# Designing a minibinder against a Phytophthora ankyrin repeat domain

The target, an ankyrin repeat-containing domain from Phytophthora cactorum: MDGAAAGNHLEVVKWFSAHRSGGCTTAAMDGAAANGHLEMAQWLHEHRVEGCTTAAMDAAGTNGHLDVVKWLHEHRSEGCTTAAMDGAAGSGAFEVLQWLHCNRTEGCSSEAMNYAAGAGLLKIIQWLHRYRH

The starting binder, a helical protein of 79 residues: SNLSEKEKKEMMFVNGVKRLIKSLKEQYDKTDDPEEKKEIREALEILKEYSEENAEETKNPEIKRESERLIRIIEKELQ

Structure prediction before any mutation:
């Protein structure tokens, strides 16, 4: 079930949920979030109890899935780590980086600048200097 | 905690800054727009500041030498 959730195979996930008592872990929602599958994350939230880990928001942030990040913020309690902002900075997900800055408290680590510099992302370097330095 | 992990990240910073300095220098030489030149100079000042921090904080002598070399390159471009 975890792989089907990460792959956005909603009908397969529904079938497993209806016909099997197990086979779902936090990897289902973590994987769905990482891959930007908002409807899948919503379905798992409404019909399953396993939940997610901080990996859901961390990976959704890194991969630029702002809609998933906002939804996890509003409907889940697991939160994120500094990896969400660090990853968004390194991947060029500038809208996610700014949103996390304004709406979350976990912040970033010194890795955000290292990642942004390593990727050559000058606008993000300048933003981090202004708002996180 | 592990100095080798920290050193990998410090070197990633050094290598990224090297590429940015090269790109910014090329842009500076190609543009005639004074506002673009000003923005490029400001970007170089930021890269210098973080290179100075990296040079001061690293415990790796090679990373320190590389960071100090980047500082001098930037200073030359800003003169």
């Amino acid at each position: 079930m975890d792989g089907a959730a990460a792959g956005n195979h909603l009908e397969v996930v529904k079938w497993f949920s209806a016909h099997r008592s197990g086979g779902c872990t936090t990897a289902a929602m973590d994987g769905a979030a990482a891959n930007g599958h908002l409807e899948m994350a919503q379905w798992l939230h409404e019909h399953r109890v396993e939940g997610c880990t901080t990996a859901a928001m961390d990976a959704a942030g890194t991969n630029g899935h702002l809609d998933v990040v906002k939804w996890l913020h509003e409907h889940r309690s697991e939160g994120c780590t500094t990896a969400a902002m660090d990853g968004a900075a390194g991947s060029g997900a500038f809208e996610v980086l700014q949103w996390l800055h304004c709406n979350r408290t976990e912040g970033c680590s010194s890795e955000a600048m290292n990642y942004a510099a390593g990727a050559g992302l000058l606008k993000i370097i300048q933003w981090l200097h202004r708002y996180r330095h | 905690s592990n100095l080798s992990e920290k050193e990998k990240k410090e070197m990633m910073f050094v290598n990224g800054v090297k590429r940015l300095i090269k790109s910014l220098k090329e842009q500076y030489d190609k543009t005639d727009d004074p506002e673009e030149k000003k923005e490029i100079r400001e970007a170089l000042e930021i890269l210098k500041e973080y290179s100075e921090e990296n040079a001061e904080e690293t415990k790796n002598p090679e990373i320190k030498r590389e960071s100090e070399r980047l500082i001098r390159i930037i200073e030359k471009e800003l003169q």

The site is mostly helical, running from target Glu111 to His133, and the binder faces it with helices 1 and 2. Every structure and binding outcome here comes from computation, not experiment. Each step makes substitutions in the reference, the best design so far.

## The two contact helices

What happens with Lys9Gly, Ile46Arg and Glu49Leu together? Binder Lys9 rests on target Glu111, Ile46 lies against Gln126 and His129, and Glu49 grazes His129. Predicted affinity is lower, and the starting design stays. The binder has no reliable placement. Lost packing at 9 or 46 could be responsible, but the substitutions cannot be separated.

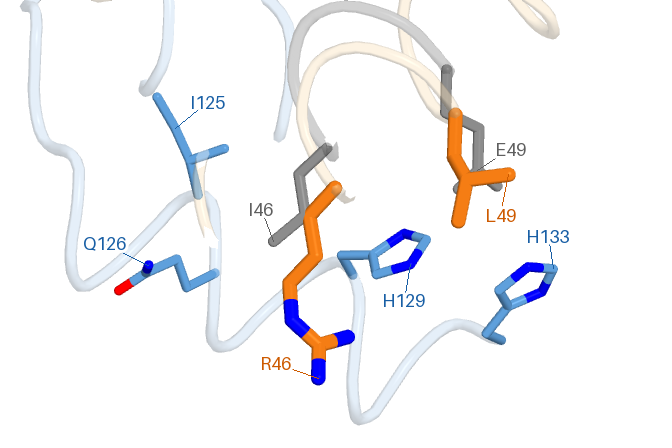
Ile46Arg and Glu49Leu near Ile125, Gln126, His129 and His133, with old side chains gray, new ones orange and target residues blue. Dashes in these pictures mark polar contacts in a single prediction; the text counts only contacts that most of the models share.

How about Glu49Ile, Ser67Ala and Glu77Tyr? Glu49 only brushes target His129, and the other two, on helix 3, make no lasting target contact. The modelled interface improves greatly, and this becomes the reference. Ile49 still only brushes His129 and the others remain out of contact, so the contacts do not explain the gain.

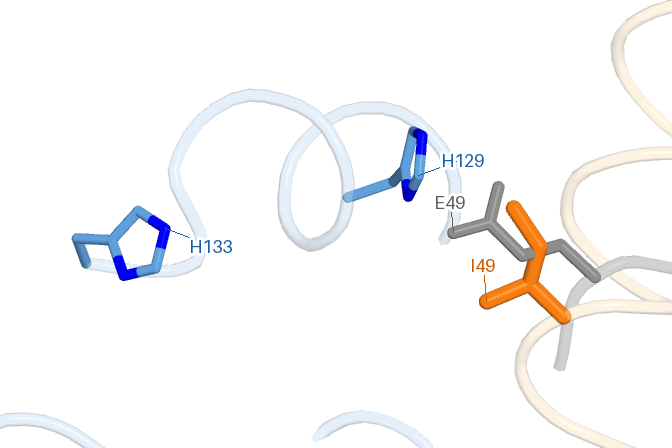
Glu49Ile beside target His129 and His133.

## Helix 1 and its neighbors

What does a hydroxyl do in Phe13Tyr? The binder's phenylalanine lies against target Asn114 and Ala117. The substitution is predicted to stabilize the complex and is kept. Tyr13 stays on Asn114 and hydrogen-bonds to Glu111, which plausibly helps. Elsewhere, binder Tyr50 moves its hydrogen bond from His129 to Asn114 and meets Ala117, Ile49 settles on His129, and Lys9 leaves Tyr115.

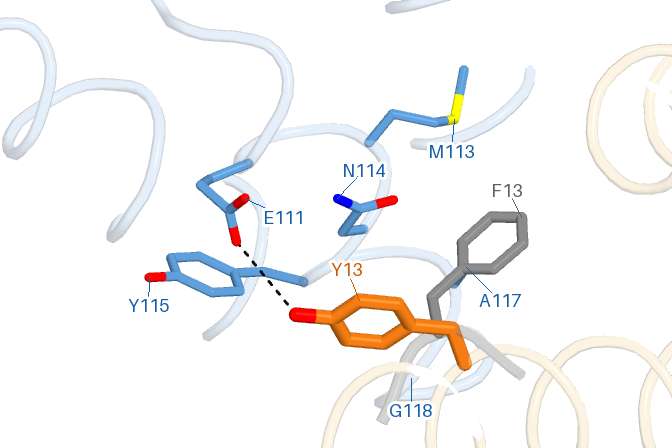
Phe13Tyr with target Glu111, Met113, Asn114, Tyr115, Ala117 and Gly118.

How does Gly16Lys fare, where the glycine just reaches target Ala117 and Gly118? Predicted affinity is much lower, and the glycine stays. Lys16 presses on Gly118 and binder Lys9 gains a salt bridge to Glu111. However, Tyr13 loses its bond to Glu111, Arg19 its bond to the Gly118 backbone, and Ala43 its packing on Leu122. The long, charged side chain probably pushes the helix out of position.

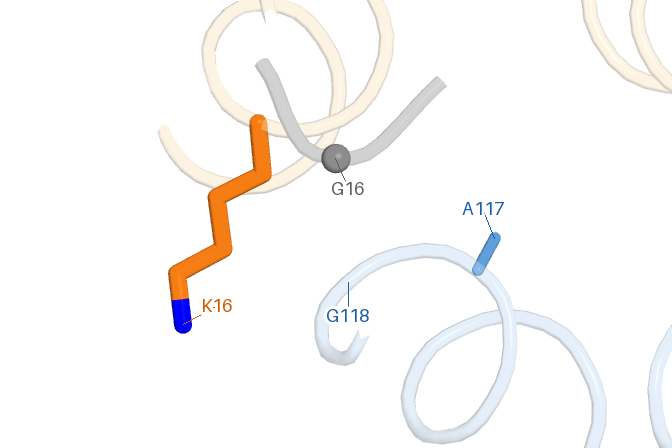
Gly16Lys facing target Ala117 and Gly118.

What follows from the nonpolar exchanges Leu24Phe, Leu47Ile and Ile49Leu? The old residues sit on target Leu122, Ile125 and His129, respectively. The set is predicted to weaken binding sharply and is dropped. No dependable binding arrangement emerges, which suggests that shape matters as well as hydrophobicity, though no single substitution can be blamed.

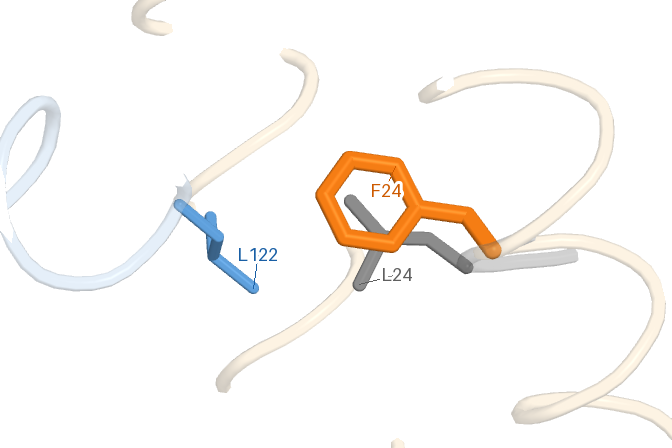
Leu24Phe beside target Leu122.

And Met12Asp, Tyr13Phe and Gly16Asn? Binder Met12 grazes target Gly118, Tyr13 bonds to Glu111 and rests on Asn114, and Gly16 skims Ala117 and Gly118. Predicted affinity is higher, making this the new reference.

The binder shifts. Asn16 hydrogen-bonds to both the backbone and side chain of Asn114 while packing on Ala117 and Gly118. Phe13 remains on Asn114, which Asp12 just touches. Lys9, Leu20 and Ile46 gain packing on Glu111, Ala117 and Ile125, respectively, while Arg19 loses its Gly118 bond, Ala43 leaves Leu122 and Leu47 leaves Ile125. A short amide seems to suit a space that lysine did not, although Asn16 is not tested alone.

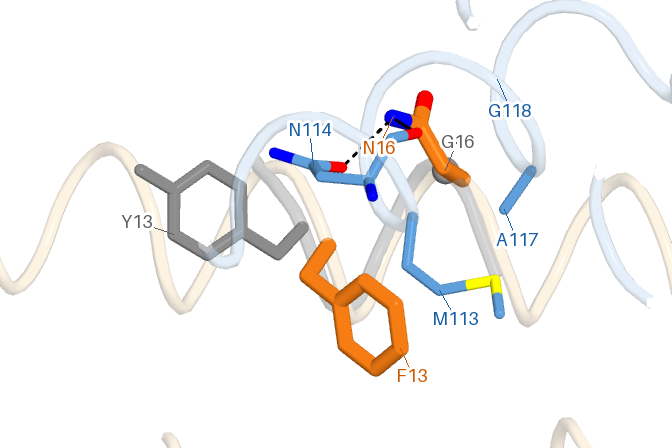
Tyr13Phe and Gly16Asn near target Met113, Asn114, Ala117 and Gly118, with the old binder laid onto the new pose.

## Around target Gln126 and Asn114

What does reversing a charge do in Glu39Arg? This binder glutamate makes only glancing contact with target Gln126. The modelled interface deteriorates, so Glu39 stays. Arginine's contact is equally faint, leaving the loss unexplained.

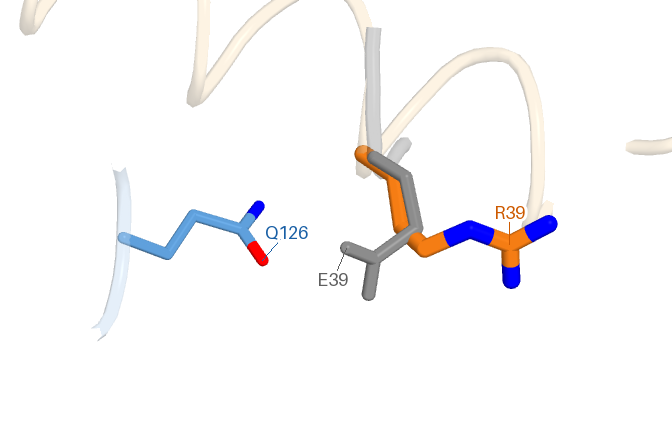
Glu39Arg near target Gln126.

What comes of Phe13Leu, Leu20His and Glu42Lys? Binder Phe13 covers target Asn114, Leu20 lies on Ala117 and Gly120, and Glu42 hydrogen-bonds to Gln126. The combination is predicted to destabilize the complex severely and is discarded. The binder's position becomes uncertain. Histidine brings polarity to a nonpolar contact, and lysine cannot accept a hydrogen bond as glutamate does, so either might contribute.

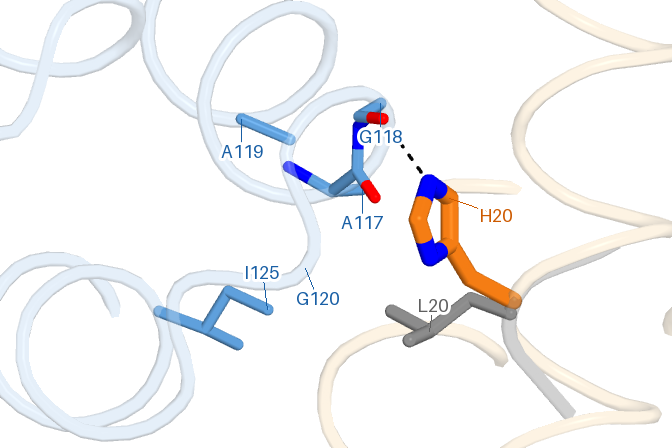
Leu20His with target Ala117, Gly118, Ala119, Gly120 and Ile125.

What about Phe13Leu alone, replacing the ring that lies on target Asn114? It is predicted to weaken binding, and Phe13 is retained. Leu13 still packs on Asn114 and even bonds to it through the backbone. Since phenylalanine and tyrosine both serve here, a flat aromatic face probably covers this spot better.

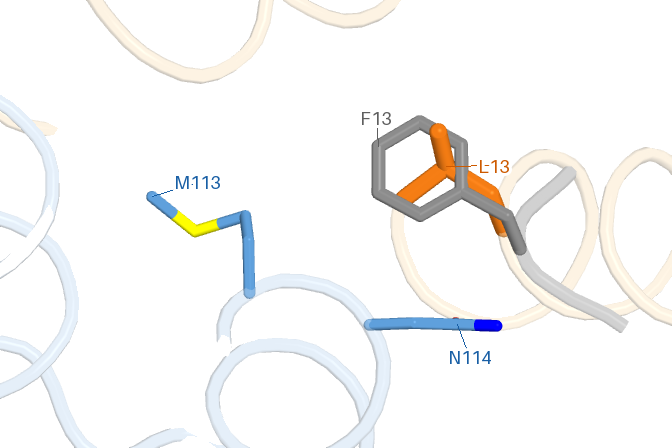
Phe13Leu beside target Met113 and Asn114.

What happens with Asn16Gly, Ile49Glu and Tyr50Phe? Binder Asn16 bonds to target Asn114 and packs on Ala117 and Gly118, Ile49 grazes His129 and His133, and Tyr50 lies against Met113 and both histidines. Predicted affinity falls steeply, and the reference holds. No trustworthy pose is found. Losing the amide's bonds may matter, but earlier references managed with Gly16, so the other substitutions may share the blame.

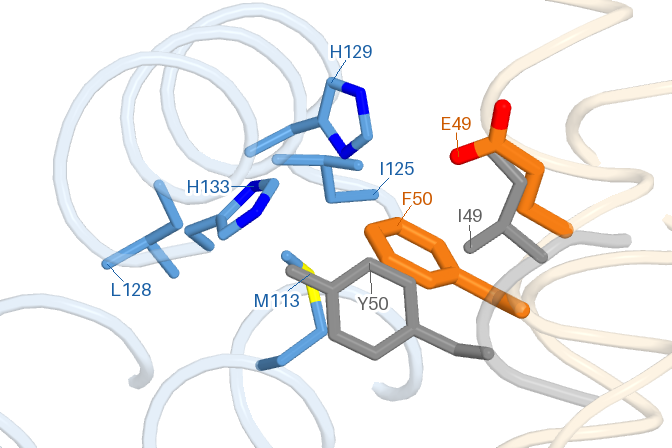
Tyr50Phe and Ile49Glu among target Met113, Ile125, Leu128, His129 and His133.

## The flanks of helix 1

How does Lys9Tyr affect the binder's contact with target Glu111, on which the lysine rests? The modelled interface deteriorates badly, so Lys9 stays. Tyrosine actually touches more of the target, packing on Ser110, Glu111 and Asn114. A flexible positive side chain likely suits the acidic neighbor better than a neutral ring does.

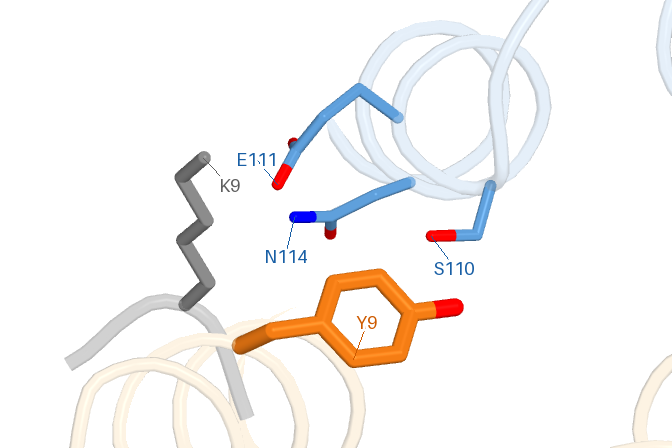
Lys9Tyr with target Ser110, Glu111 and Asn114.

And Arg19Phe, where the binder's arginine now only skims target Gly118? Predicted affinity is lower, and the substitution is dropped. Phe19 finds no stable target contact, so it may simply leave a nonpolar ring exposed to water.

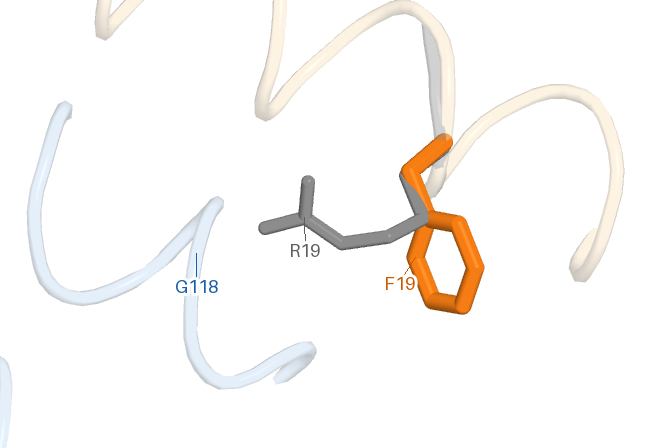
Arg19Phe near target Gly118.

## Facing the target's histidines

What do Gln27Met, Tyr50Trp and Ser51Ala bring? Of these binder residues only Tyr50 steadily touches the target, at Met113, His129 and His133. The set is predicted to weaken binding greatly and is not kept. Trp50 holds Met113 and hydrogen-bonds to His129, and Ile49 gains packing on His129, but Trp50 no longer packs on either histidine. The larger ring may fit poorly, though Met27 and Ala51, still out of contact, could act indirectly.

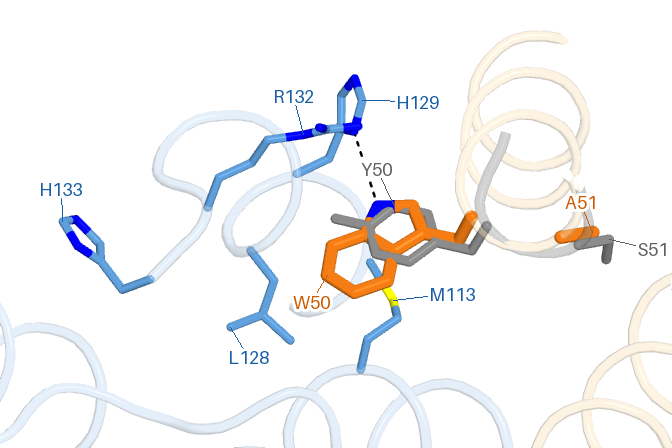
Tyr50Trp and Ser51Ala near target Met113, Leu128, His129, Arg132 and His133.

How do Lys25Arg, Ile49Glu and Tyr50Glu fare? Binder Lys25 has no lasting target contact, Ile49 brushes the histidines, and Tyr50 spans them and Met113. Predicted affinity is far lower, and the reference is unchanged. Arg25 stays clear of the target. Glu49 bonds to and packs on His129, Glu50 keeps Met113, and both Glu50 and binder Glu53 form salt bridges to Arg132. These polar contacts apparently cannot replace the nonpolar packing given up.

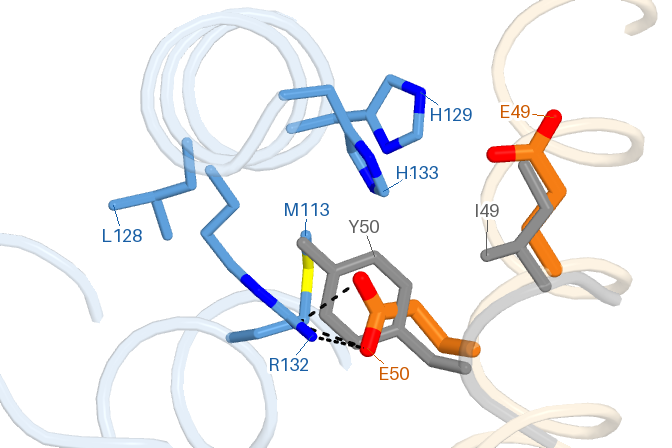
Tyr50Glu and Ile49Glu with target Met113, Leu128, His129, Arg132 and His133.

## Around target Ala117 and Gly120

What results from Leu20Phe, Glu42Asp and Tyr50Leu? Binder Leu20 sits on target Ala117 and Gly120, Glu42 bonds to Gln126, and Tyr50 covers Met113 and the histidines. The trio is predicted to destabilize the complex strongly and is set aside. The model cannot place the binder with confidence. Extra bulk at 20, shorter reach at 42 and the missing ring at 50 are all possible causes.

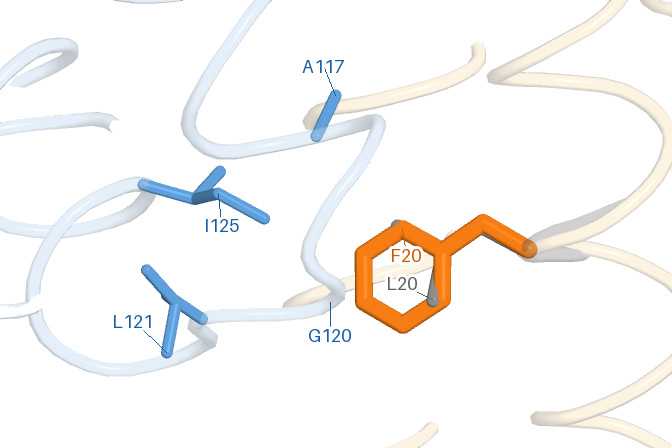
Leu20Phe near target Ala117, Gly120, Leu121 and Ile125.

What about Phe13Leu, Leu20Ile and Glu42Leu? The old residues engage target Asn114, the Ala117 and Gly120 patch, and Gln126, respectively. The modelled interface deteriorates sharply, and none is kept. Again there is no reliable pose. Leu13 alone costs less, so the other two probably add to the loss, perhaps because Leu42 lacks a hydrogen-bonding side chain.

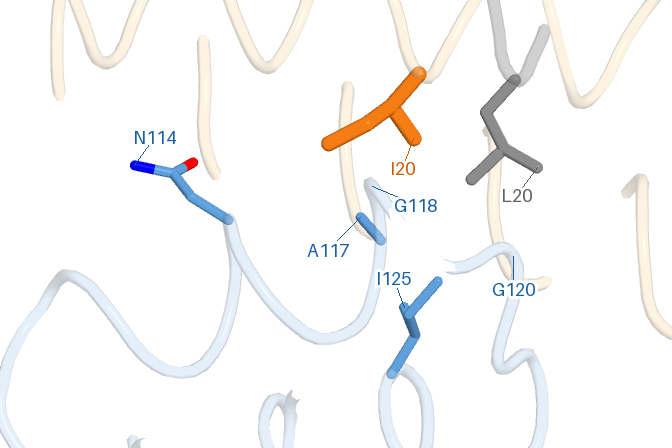
Leu20Ile with target Asn114, Ala117, Gly118, Gly120 and Ile125.

And Ser4Asn, Leu20Ile and Ile49Glu? Binder Ser4 lies in a loop without steady target contact, Leu20 rests on target Ala117 and Gly120, and Ile49 grazes the histidines. Predicted affinity is much lower, so the reference stands. The binder again finds no settled position. Isoleucine branches close to the backbone and may fit poorly at 20, but Glu49 also recurs in losing combinations.

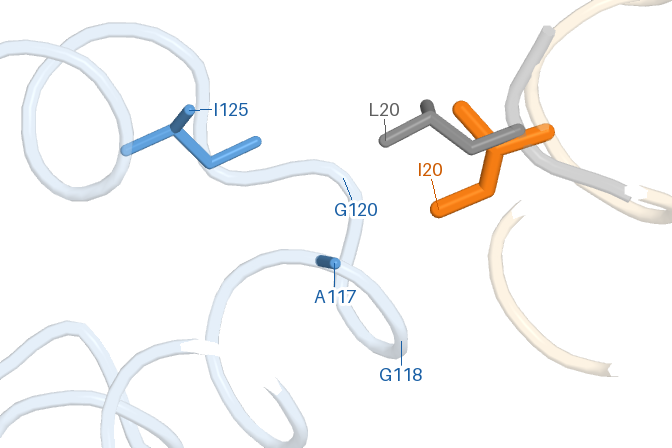
Leu20Ile beside target Ala117, Gly118, Gly120 and Ile125.

## What the target wants

The best design comes from the step combining Met12Asp, Tyr13Phe and Gly16Asn: SNLSEKEKKEMDFVNNVKRLIKSLKEQYDKTDDPEEKKEIREALEILKIYSEENAEETKNPEIKREAERLIRIIEKYLQ

It differs from the start by Met12Asp, Gly16Asn, Glu49Ile, Ser67Ala and Glu77Tyr, with Phe13 restored. Its interface is confidently modelled, and its predicted affinity is far higher.

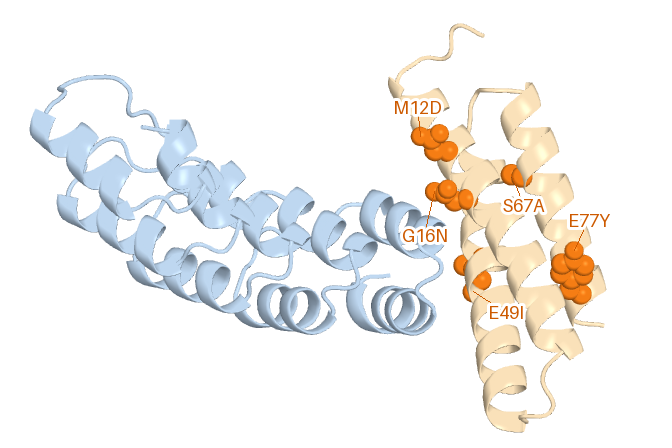
The whole final complex, with the target pale blue, the binder pale orange and side chains that differ from the start as orange spheres.

On binder helix 1, the predictions favor lysine at 9 beside target Glu111, an aromatic ring at 13 over Asn114, and a short amide at 16 bonding to Asn114. Leucines at 20 and 24 cover Ala117, Gly120 and Leu122.

On helix 2, they favor Glu42 bonding to target Gln126, Ile46 against Ile125, Gln126 and His129, and Tyr50 across Met113, His129 and His133, with Glu53 bonding to His133. Isoleucine at 49 accompanies the large gain despite touching little. Support for these positions, and for 20 and 24, comes only from grouped substitutions or modelled contacts.

The predictions argue against tyrosine at 9, leucine at 13, lysine at 16, phenylalanine at 19 and arginine at 39. Every combination that replaces Leu20, Glu42 or Tyr50 also fares much worse, even when it adds salt bridges.